Q: The target is a YlxR domain-containing protein from Synergistales: MMTKRRPRTCVACKTEKPKKELIRVVRSPEGHVYVDPTGKGQGRGAYVCSDQNCIEQAKKKDILSKALRTKVPAEIYEDLSQKLGESGNAGQ
The starting binder is a nanobody, numbered sequentially along its chain: EVQLVESGGGLVQPGRSLTLSCAASGFSIRIYFSGWYRQAPGKQRELVAAIFVRTINYADSVKGRFTISRDNAKNSIYLQMNSLRPEDTALYYCAAADVLDNEAYWGQGTQVTVSS

Backbone model:
């Protein structure tokens, strides 16, 4: 099957999703972890649903650290939770 | 609609400084990913600096010399470039994205040339 817009799998719920439903977190070659939705940041990427439940599950079990093979700073999870909370408060 | 307009590029001597600006419209920079990328002739576009909420990341080649910042009141992102080197010569692009959907928007680019 041709996949022009290749789907990715959420590391928390293990469900395959379109890119627009996922958040990309990357570990740079230098070992820095950051959120990079452009896809242009170099390094290993992992994806998690843009959903509060998946973000909280990933934080509770530190799933991104396993997926990226490095310790993910707590600020990454906190920033994602803040973004989701503010987007939900702003409505649609 | 999302729009990004870069400014501040130019020709400067090595060791000098420049400040790049990126004015954003159609979204709030406070809760979007924002970053600066650069592309030199014949090379791939690479990350220079990025900011998302509180998390800031720099390419190692610019760490300690460049600073990314944002001004929420002006809905603008800046790149302060100090101690410029000839290898910093590139077309610099502002990028922004809603991290919830991985859709990135790019400005037109502003040229920075560092030479004697």
């Amino acid at each position: 099957m041709m996949t022009k817009r290749r789907p990715r799998t959420c590391v928390a719920c293990k469900t395959e999703k379109p890119k627009k439903e996922l958040i990309r977190v990357v570990r740079s070659p230098e070992g820095h972890v950051y959120v990079d939705p452009t896809g242009k940041g170099q390094g290993r990427g992992a994806y998690v649903c843009s959903d509060q439940n998946c973000i909280e599950q990933a934080k509770k079990k530190d799933i991104l650290s396993k997926a990226l093979r490095t310790k993910v700073p707590a600020e990454i999870y906190e920033d994602l939770s803040q973004k989701l909370g503010e987007s939900g408060n702003a409505g649609q | 609609e999302v729009q990004l307009v870069e400014s501040g590029g130019g020709l400067v001597q090595p060791g000098r400084s420049l400040t790049l600006s990126c004015a954003a419209s159609g979204f709030s920079i406070r809760i979007y990913f924002s970053g600066w990328y650069r592309q030199a002739p014949g090379k791939q576009r690479e990350l220079v600096a990025a900011i998302f909420v509180r998390t800031i990341n720099y390419a190692d080649s610019v760490k300690g010399r460049f600073t990314i910042s944002r001004d929420n009141a002006k809905n603008s992102i800046y790149l302060q470039m100090n101690s410029l080197r000839p290898e910093d010569t590139a077309l610099y692009y502002c990028a922004a994205a809603d991290v919830l959907d991985n859709e990135a928007y790019w400005g037109q680019g502003t040229q920075v040339t560092v030479s004697s």
All structures and shifts in binding here are computed, with nothing measured. Would F33Y be a step backward for this binder?

A: No, the prediction is more like standing still. In CDR1, F33 rests against the target's V35, P37 and T38. Tyrosine keeps P37 and T38 but leaves V35, and the binder's Y37 loses its hydrogen bond to target D36. The starting design remains the running best.

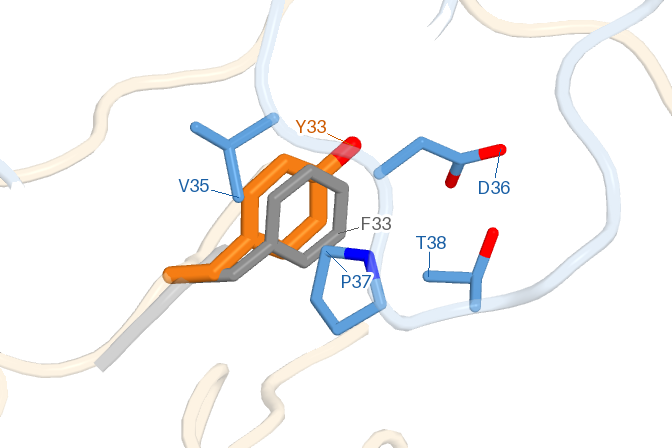
F33Y beside target V35, D36, P37 and T38, with the old side chain gray, the new one orange and target residues blue. Only one of the repeated predictions is pictured each time, with dashes for its possible hydrogen bonds; the description keeps to bonds found in a majority of the models.

Q: Does binding rise after T55H?

A: No, it is predicted to stay flat, so T55 remains. This CDR2 threonine makes both side-chain and backbone hydrogen bonds with target D79. Histidine keeps the backbone bond and trades the other for contact with target Y34 and I76 and a bond to the backbone of target V33, apparently an even exchange.

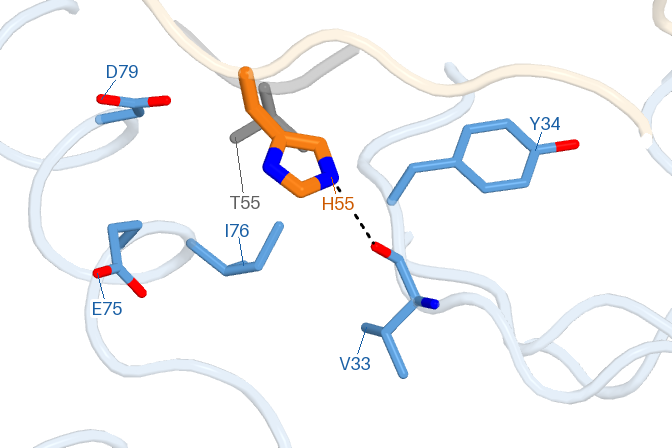
T55H with target V33, Y34, I76 and D79.

Q: Would F33Y+V53I be preferred over the running best?

A: Yes, it is predicted to bind better, and both changes carry forward. Y33 behaves as before. In CDR2, V53 touches only target D79, while the longer isoleucine also reaches Q82 and K83. Since F33Y alone is neutral, the gain probably comes from this extra packing along the target's helix.

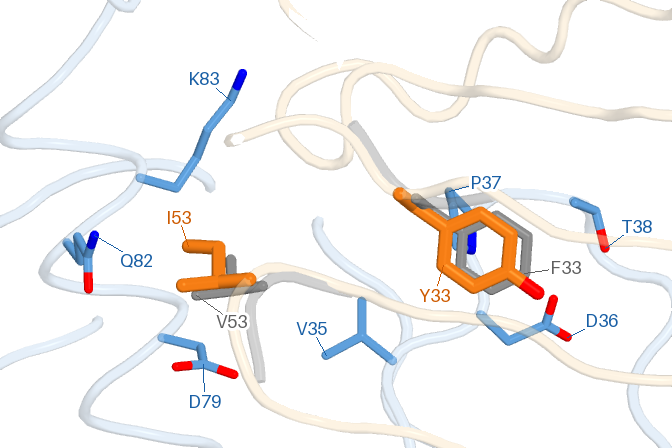
F33Y+V53I with target P37, T38, D79, Q82 and K83.

Q: Is V99E predicted to bind more strongly?

A: No, it appears to bind far more weakly. V99, in CDR3, sits against the target's nonpolar V35 and P37. The variant cannot be placed reliably, so its contacts are unknown, but burying a charge on that patch would plausibly be costly.

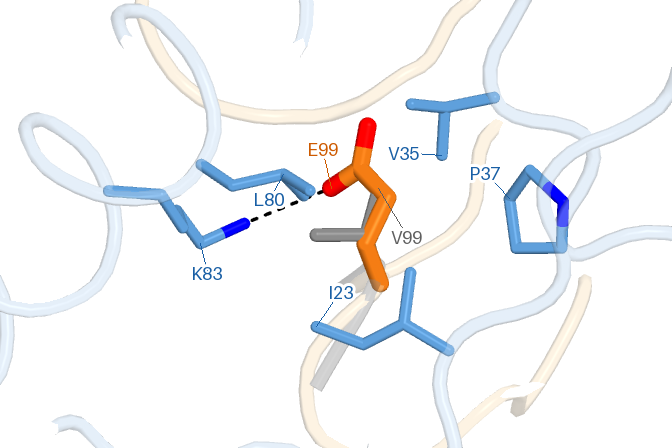
V99E with target I23, V35, P37, L80 and K83.

Q: Would S28Y+N102D set the binder back?

A: Yes, predicted binding worsens sharply. S28, in CDR1, has no lasting target contact, whereas N102, in CDR3, hydrogen-bonds to the backbone of target K19 and L22. Aspartate lacks asparagine's hydrogen-bond donor, which could matter, but the variant has no dependable pose and neither change is isolated.

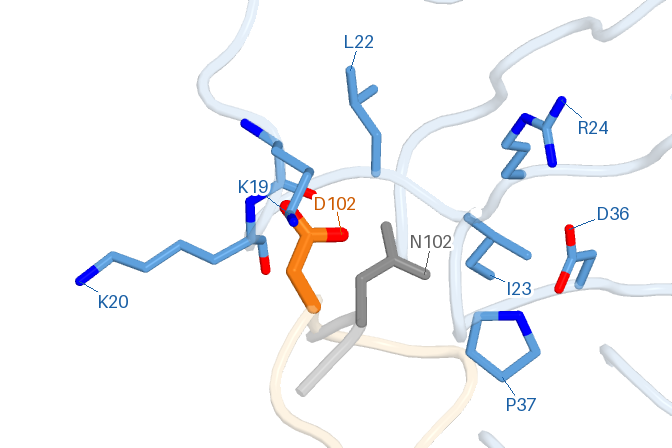
N102D near target K19, L22 and P37, with the variant laid onto the earlier design's pose.

Q: Does binding go up with R30E?

A: No, it is predicted to fall. R30, in CDR1, forms a salt bridge with target E86, and glutamate finds no steady partner. Reversing the charge likely replaces an attraction with a side chain that avoids this acidic spot.

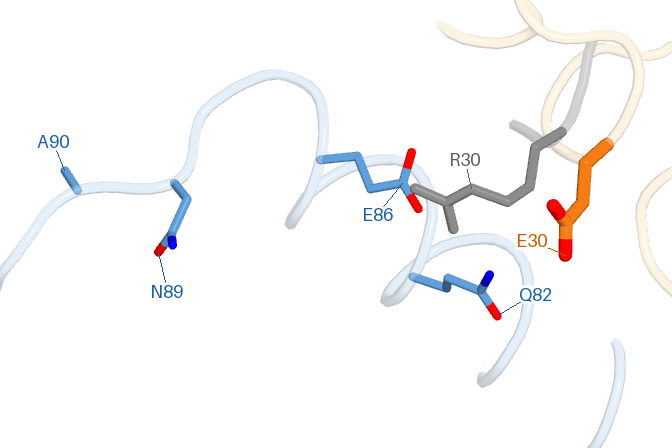
R30E near target Q82 and E86.

Q: Would N57H engage the target better than the running best does?

A: Yes, it binds better in the prediction and is kept. N57, in CDR2, lies against target Y34. Histidine touches both Y34 and H32, and the binder's T55 gains contact with target E75. A flat ring may cover this strand better than a small amide.

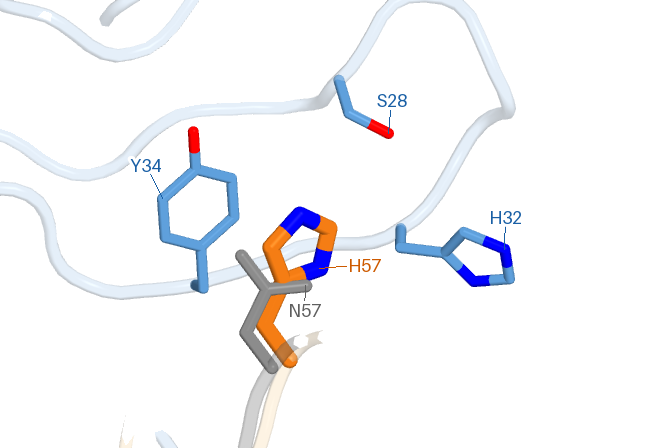
N57H with target S28, H32 and Y34.

Q: Is D98K expected to bind more strongly?

A: No, it appears comparable, so D98 stays. This CDR3 aspartate forms a salt bridge with target K83, while lysine holds no stable contact. The binder shifts and its I31 lets go of K83 and E86, but its Y32 meets K83 and its Y37 engages target D36 and K40. Those gains may offset the losses.

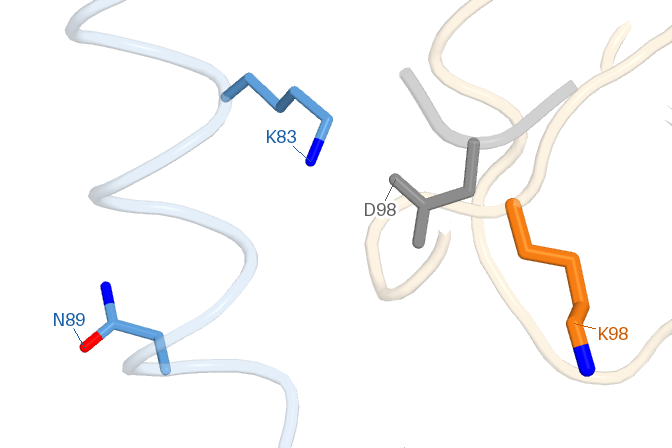
D98K with target K83 and N89.

Q: Would I31P+L100T be a step backward?

A: Yes, computed binding worsens. I31, in CDR1, lies against target K83 and E86 and makes a backbone hydrogen bond to K83; proline keeps none of this. L100, in CDR3, nestles among target I23, S50, K83 and L84, whereas threonine only grazes S87 and A90. The pose shifts, and the binder's D98 loses its salt bridge. Either change could be responsible.

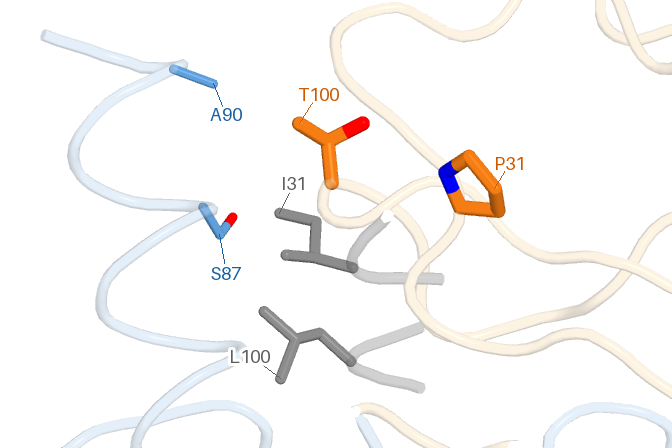
I31P+L100T near target S87 and A90, with the old binder laid onto the new pose.

Q: Does binding rise after Y33V+I53K?

A: No, the prediction shows a steep fall. Valine at 33 touches target V35 and P37 in place of P37 and T38. Lysine keeps the isoleucine's partners and adds a salt bridge to target E86. Elsewhere, the binder's I31 and R54 lose some packing while its Y37 and V99 gain some. These contacts do not explain so large a drop.

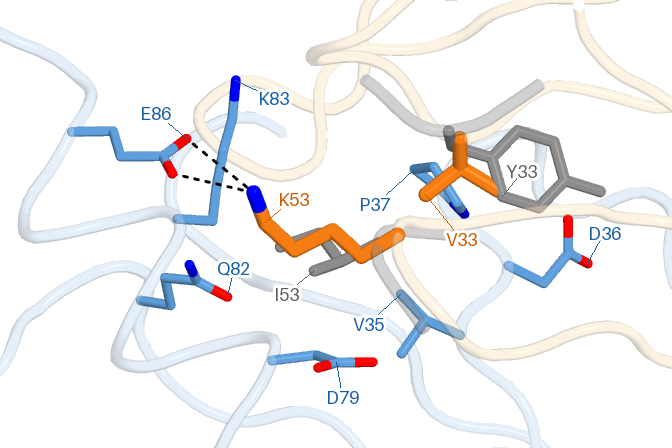
Y33V+I53K with target V35, P37, D79, Q82, K83 and E86.

Q: Would I31F be preferred over the running best?

A: No, the running best is predicted to bind better. Phenylalanine retains the backbone bond to target K83 and the contact with E86, but leans on Q82 instead of K83. The binder's R30 also loses its salt bridge to E86, so the larger ring may be disturbing a useful neighbor.

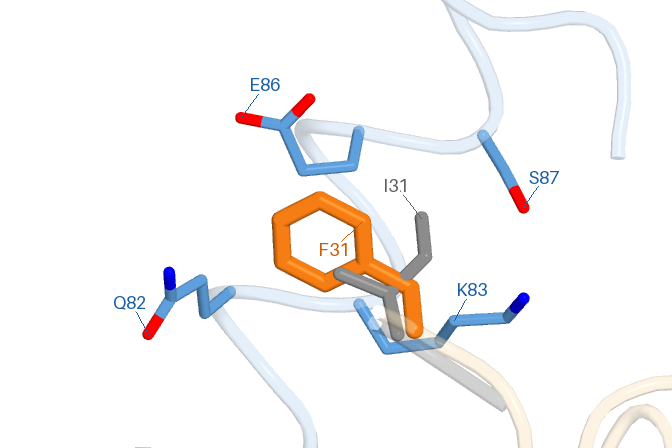
I31F with target Q82, K83 and E86.

Q: Is D101T predicted to bind more strongly?

A: Yes, it appears to, and it joins the running best. Both residues at this CDR3 position merely brush target K20, so the contacts do not account for the gain. An effect on the loop's shape or charge is possible.

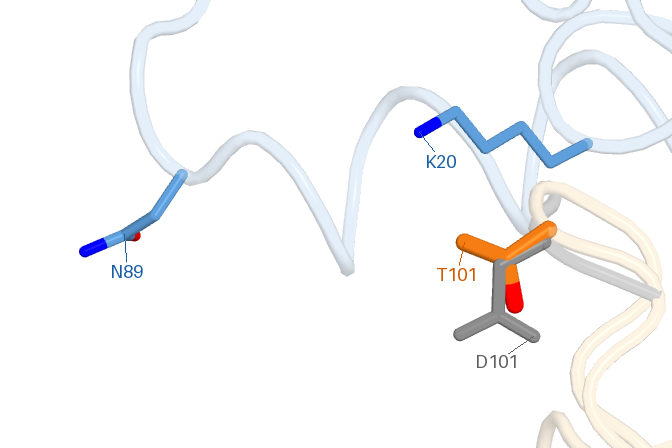
D101T with target K20 and N89.

Q: Would R54H+N102D cost the binder ground?

A: Yes, modelled binding worsens. R54, in CDR2, forms salt bridges with target E78 and D79 and also contacts E75 and Q82; histidine has only hydrogen bonds to D79. At 102, aspartate gives up the bonds to the backbone of target K19 and L22 for a salt bridge with target R5. N102D has now appeared in two losing pairs, which casts suspicion on it without isolating it.

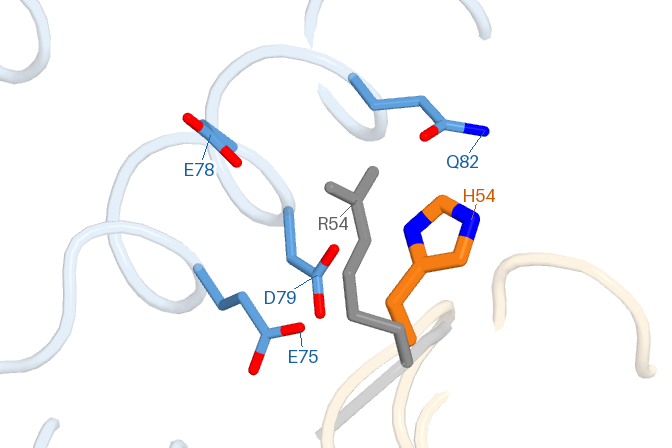
R54H with target E75, E78, D79 and Q82.

Q: Does binding increase with F52E+L100S?

A: No, it is predicted to fall a long way. F52, in CDR2, fits against target V35, D79, L80 and K83. Glutamate instead touches target Y34 and puts its negative charge near D79. Serine at 100 loses the leucine's packing and just skims target S87. The binder shifts, and its I31 loses its hold. Removing two hydrophobic anchors is a likely cause, though their shares are unknown.

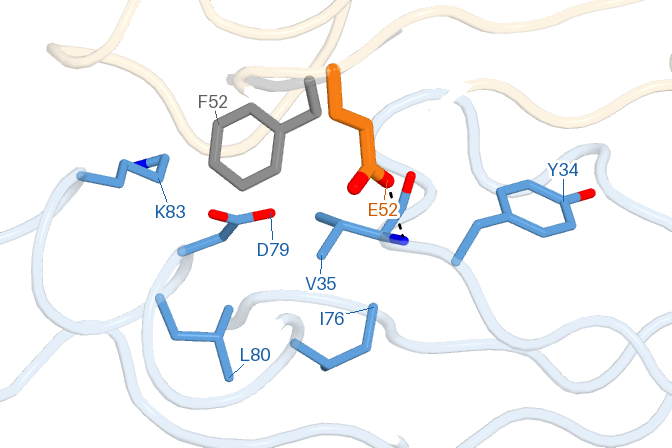
F52E with target Y34, V35, D79, L80 and K83.

Q: Would I31D be favored over the running best?

A: No, the running best has the better predicted binding. Aspartate preserves the backbone bond to target K83, but loses the isoleucine's packing and sits close to target E86. Repulsion between the two acids probably contributes.

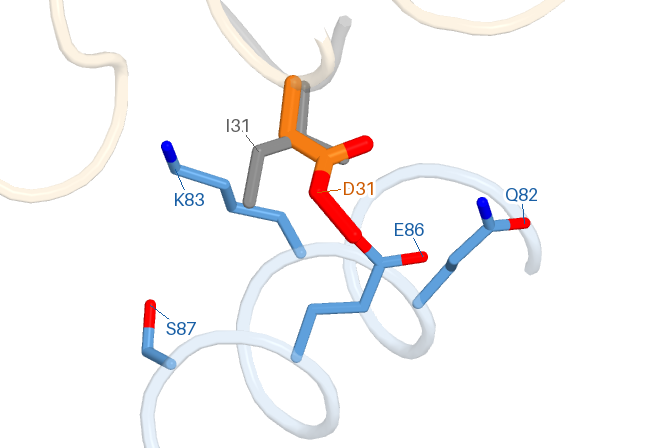
I31D with target Q82, K83 and E86.

Q: Is R54N expected to bind more tightly?

A: No, it appears comparable, and R54 stays. Asparagine gives up the salt bridges to target E78 and D79 but hydrogen-bonds to D79, as histidine does. Those bridges therefore seem dispensable, which points further toward N102D as the trouble in R54H+N102D.

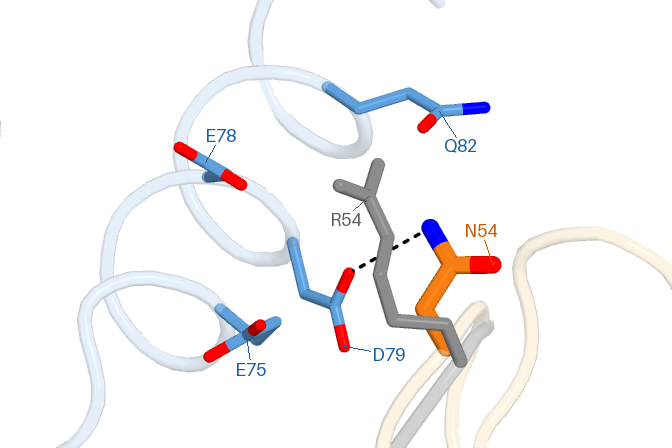
R54N with target E75, E78, D79 and Q82.

Q: Would T101W be a step backward?

A: Yes, a large one in the prediction. Tryptophan, like threonine, makes only glancing contact with target K20, so the contacts offer no explanation. Its bulk might distort the loop that positions the binder's L100 and N102.

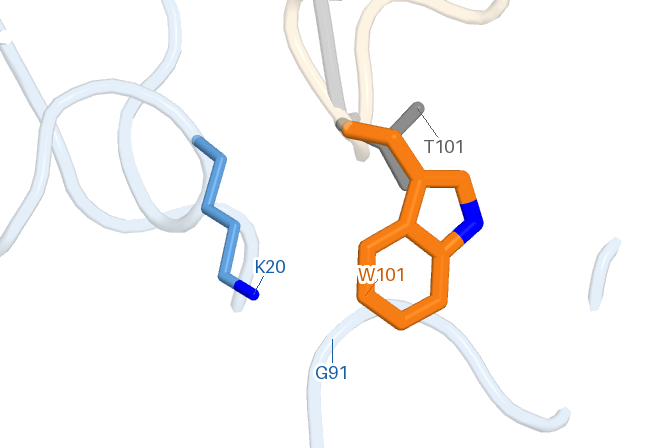
T101W with target K20 and G91.

Q: Does binding rise after T101Y?

A: No, it is predicted to fall, though less than with tryptophan. Tyrosine also scarcely reaches target K20. Both rings fare worse than threonine, which fits a preference for small residues here, although the contacts do not show why.

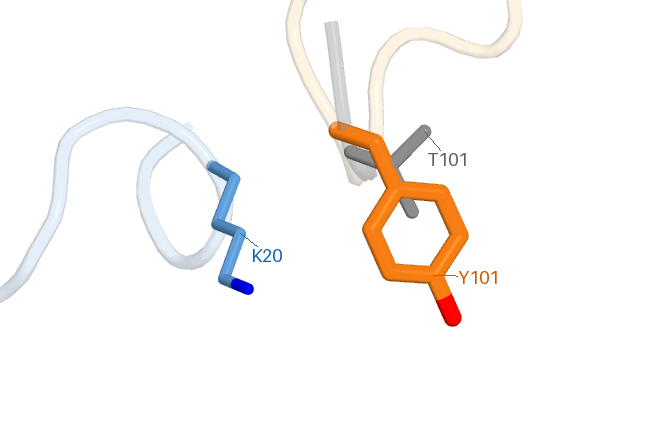
T101Y with target K20.

Q: Which design comes out best overall?

A: It carries F33Y+V53I+N57H+D101T, has a confidently modelled interface, and is predicted to bind far better than the start. Its sequence is: EVQLVESGGGLVQPGRSLTLSCAASGFSIRIYYSGWYRQAPGKQRELVAAIFIRTIHYADSVKGRFTISRDNAKNSIYLQMNSLRPEDTALYYCAAADVLTNEAYWGQGTQVTVSS

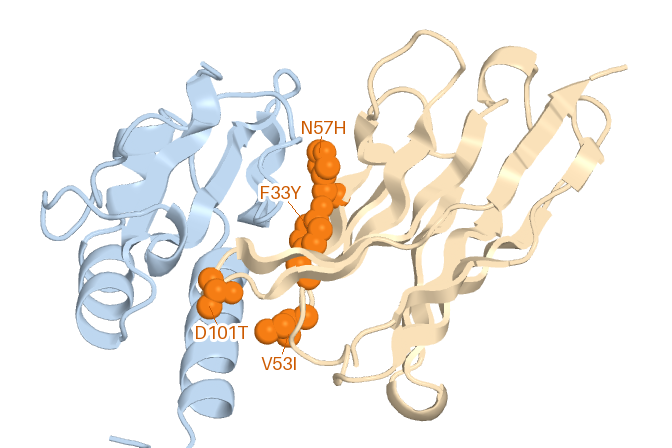
The final complex, with the target pale blue, the binder pale orange and the side chains that differ from the start as orange spheres.

Q: What does this target want from a binder?

A: The predictions favor a hydrophobic center. The binder's F52 and V99 cover the area around target V35, P37, L80 and K83, and its L100 reaches target I23 and L84. Every variant that puts a polar or charged residue at one of these positions does worse, though only V99E does so alone.

Along the target's helix, they favor isoleucine at binder positions 31 and 53, arginine at 30 facing target E86, and hydrogen bonds from 54 and 55 to target D79. Elsewhere they favor histidine at 57 against target Y34, a small, uncharged threonine at 101, and probably asparagine at 102 for bonding to the target's backbone. Position 33 accepts phenylalanine or tyrosine, and 54, 55 and 98 each tolerate a replacement.

They disfavor acids at 30, 31 and 99, and bulky rings at 31 and 101. Salt bridges alone are a poor guide: those at 54 and 98 can go with little predicted effect, while the variants that gain one at 53 or 102 still lose.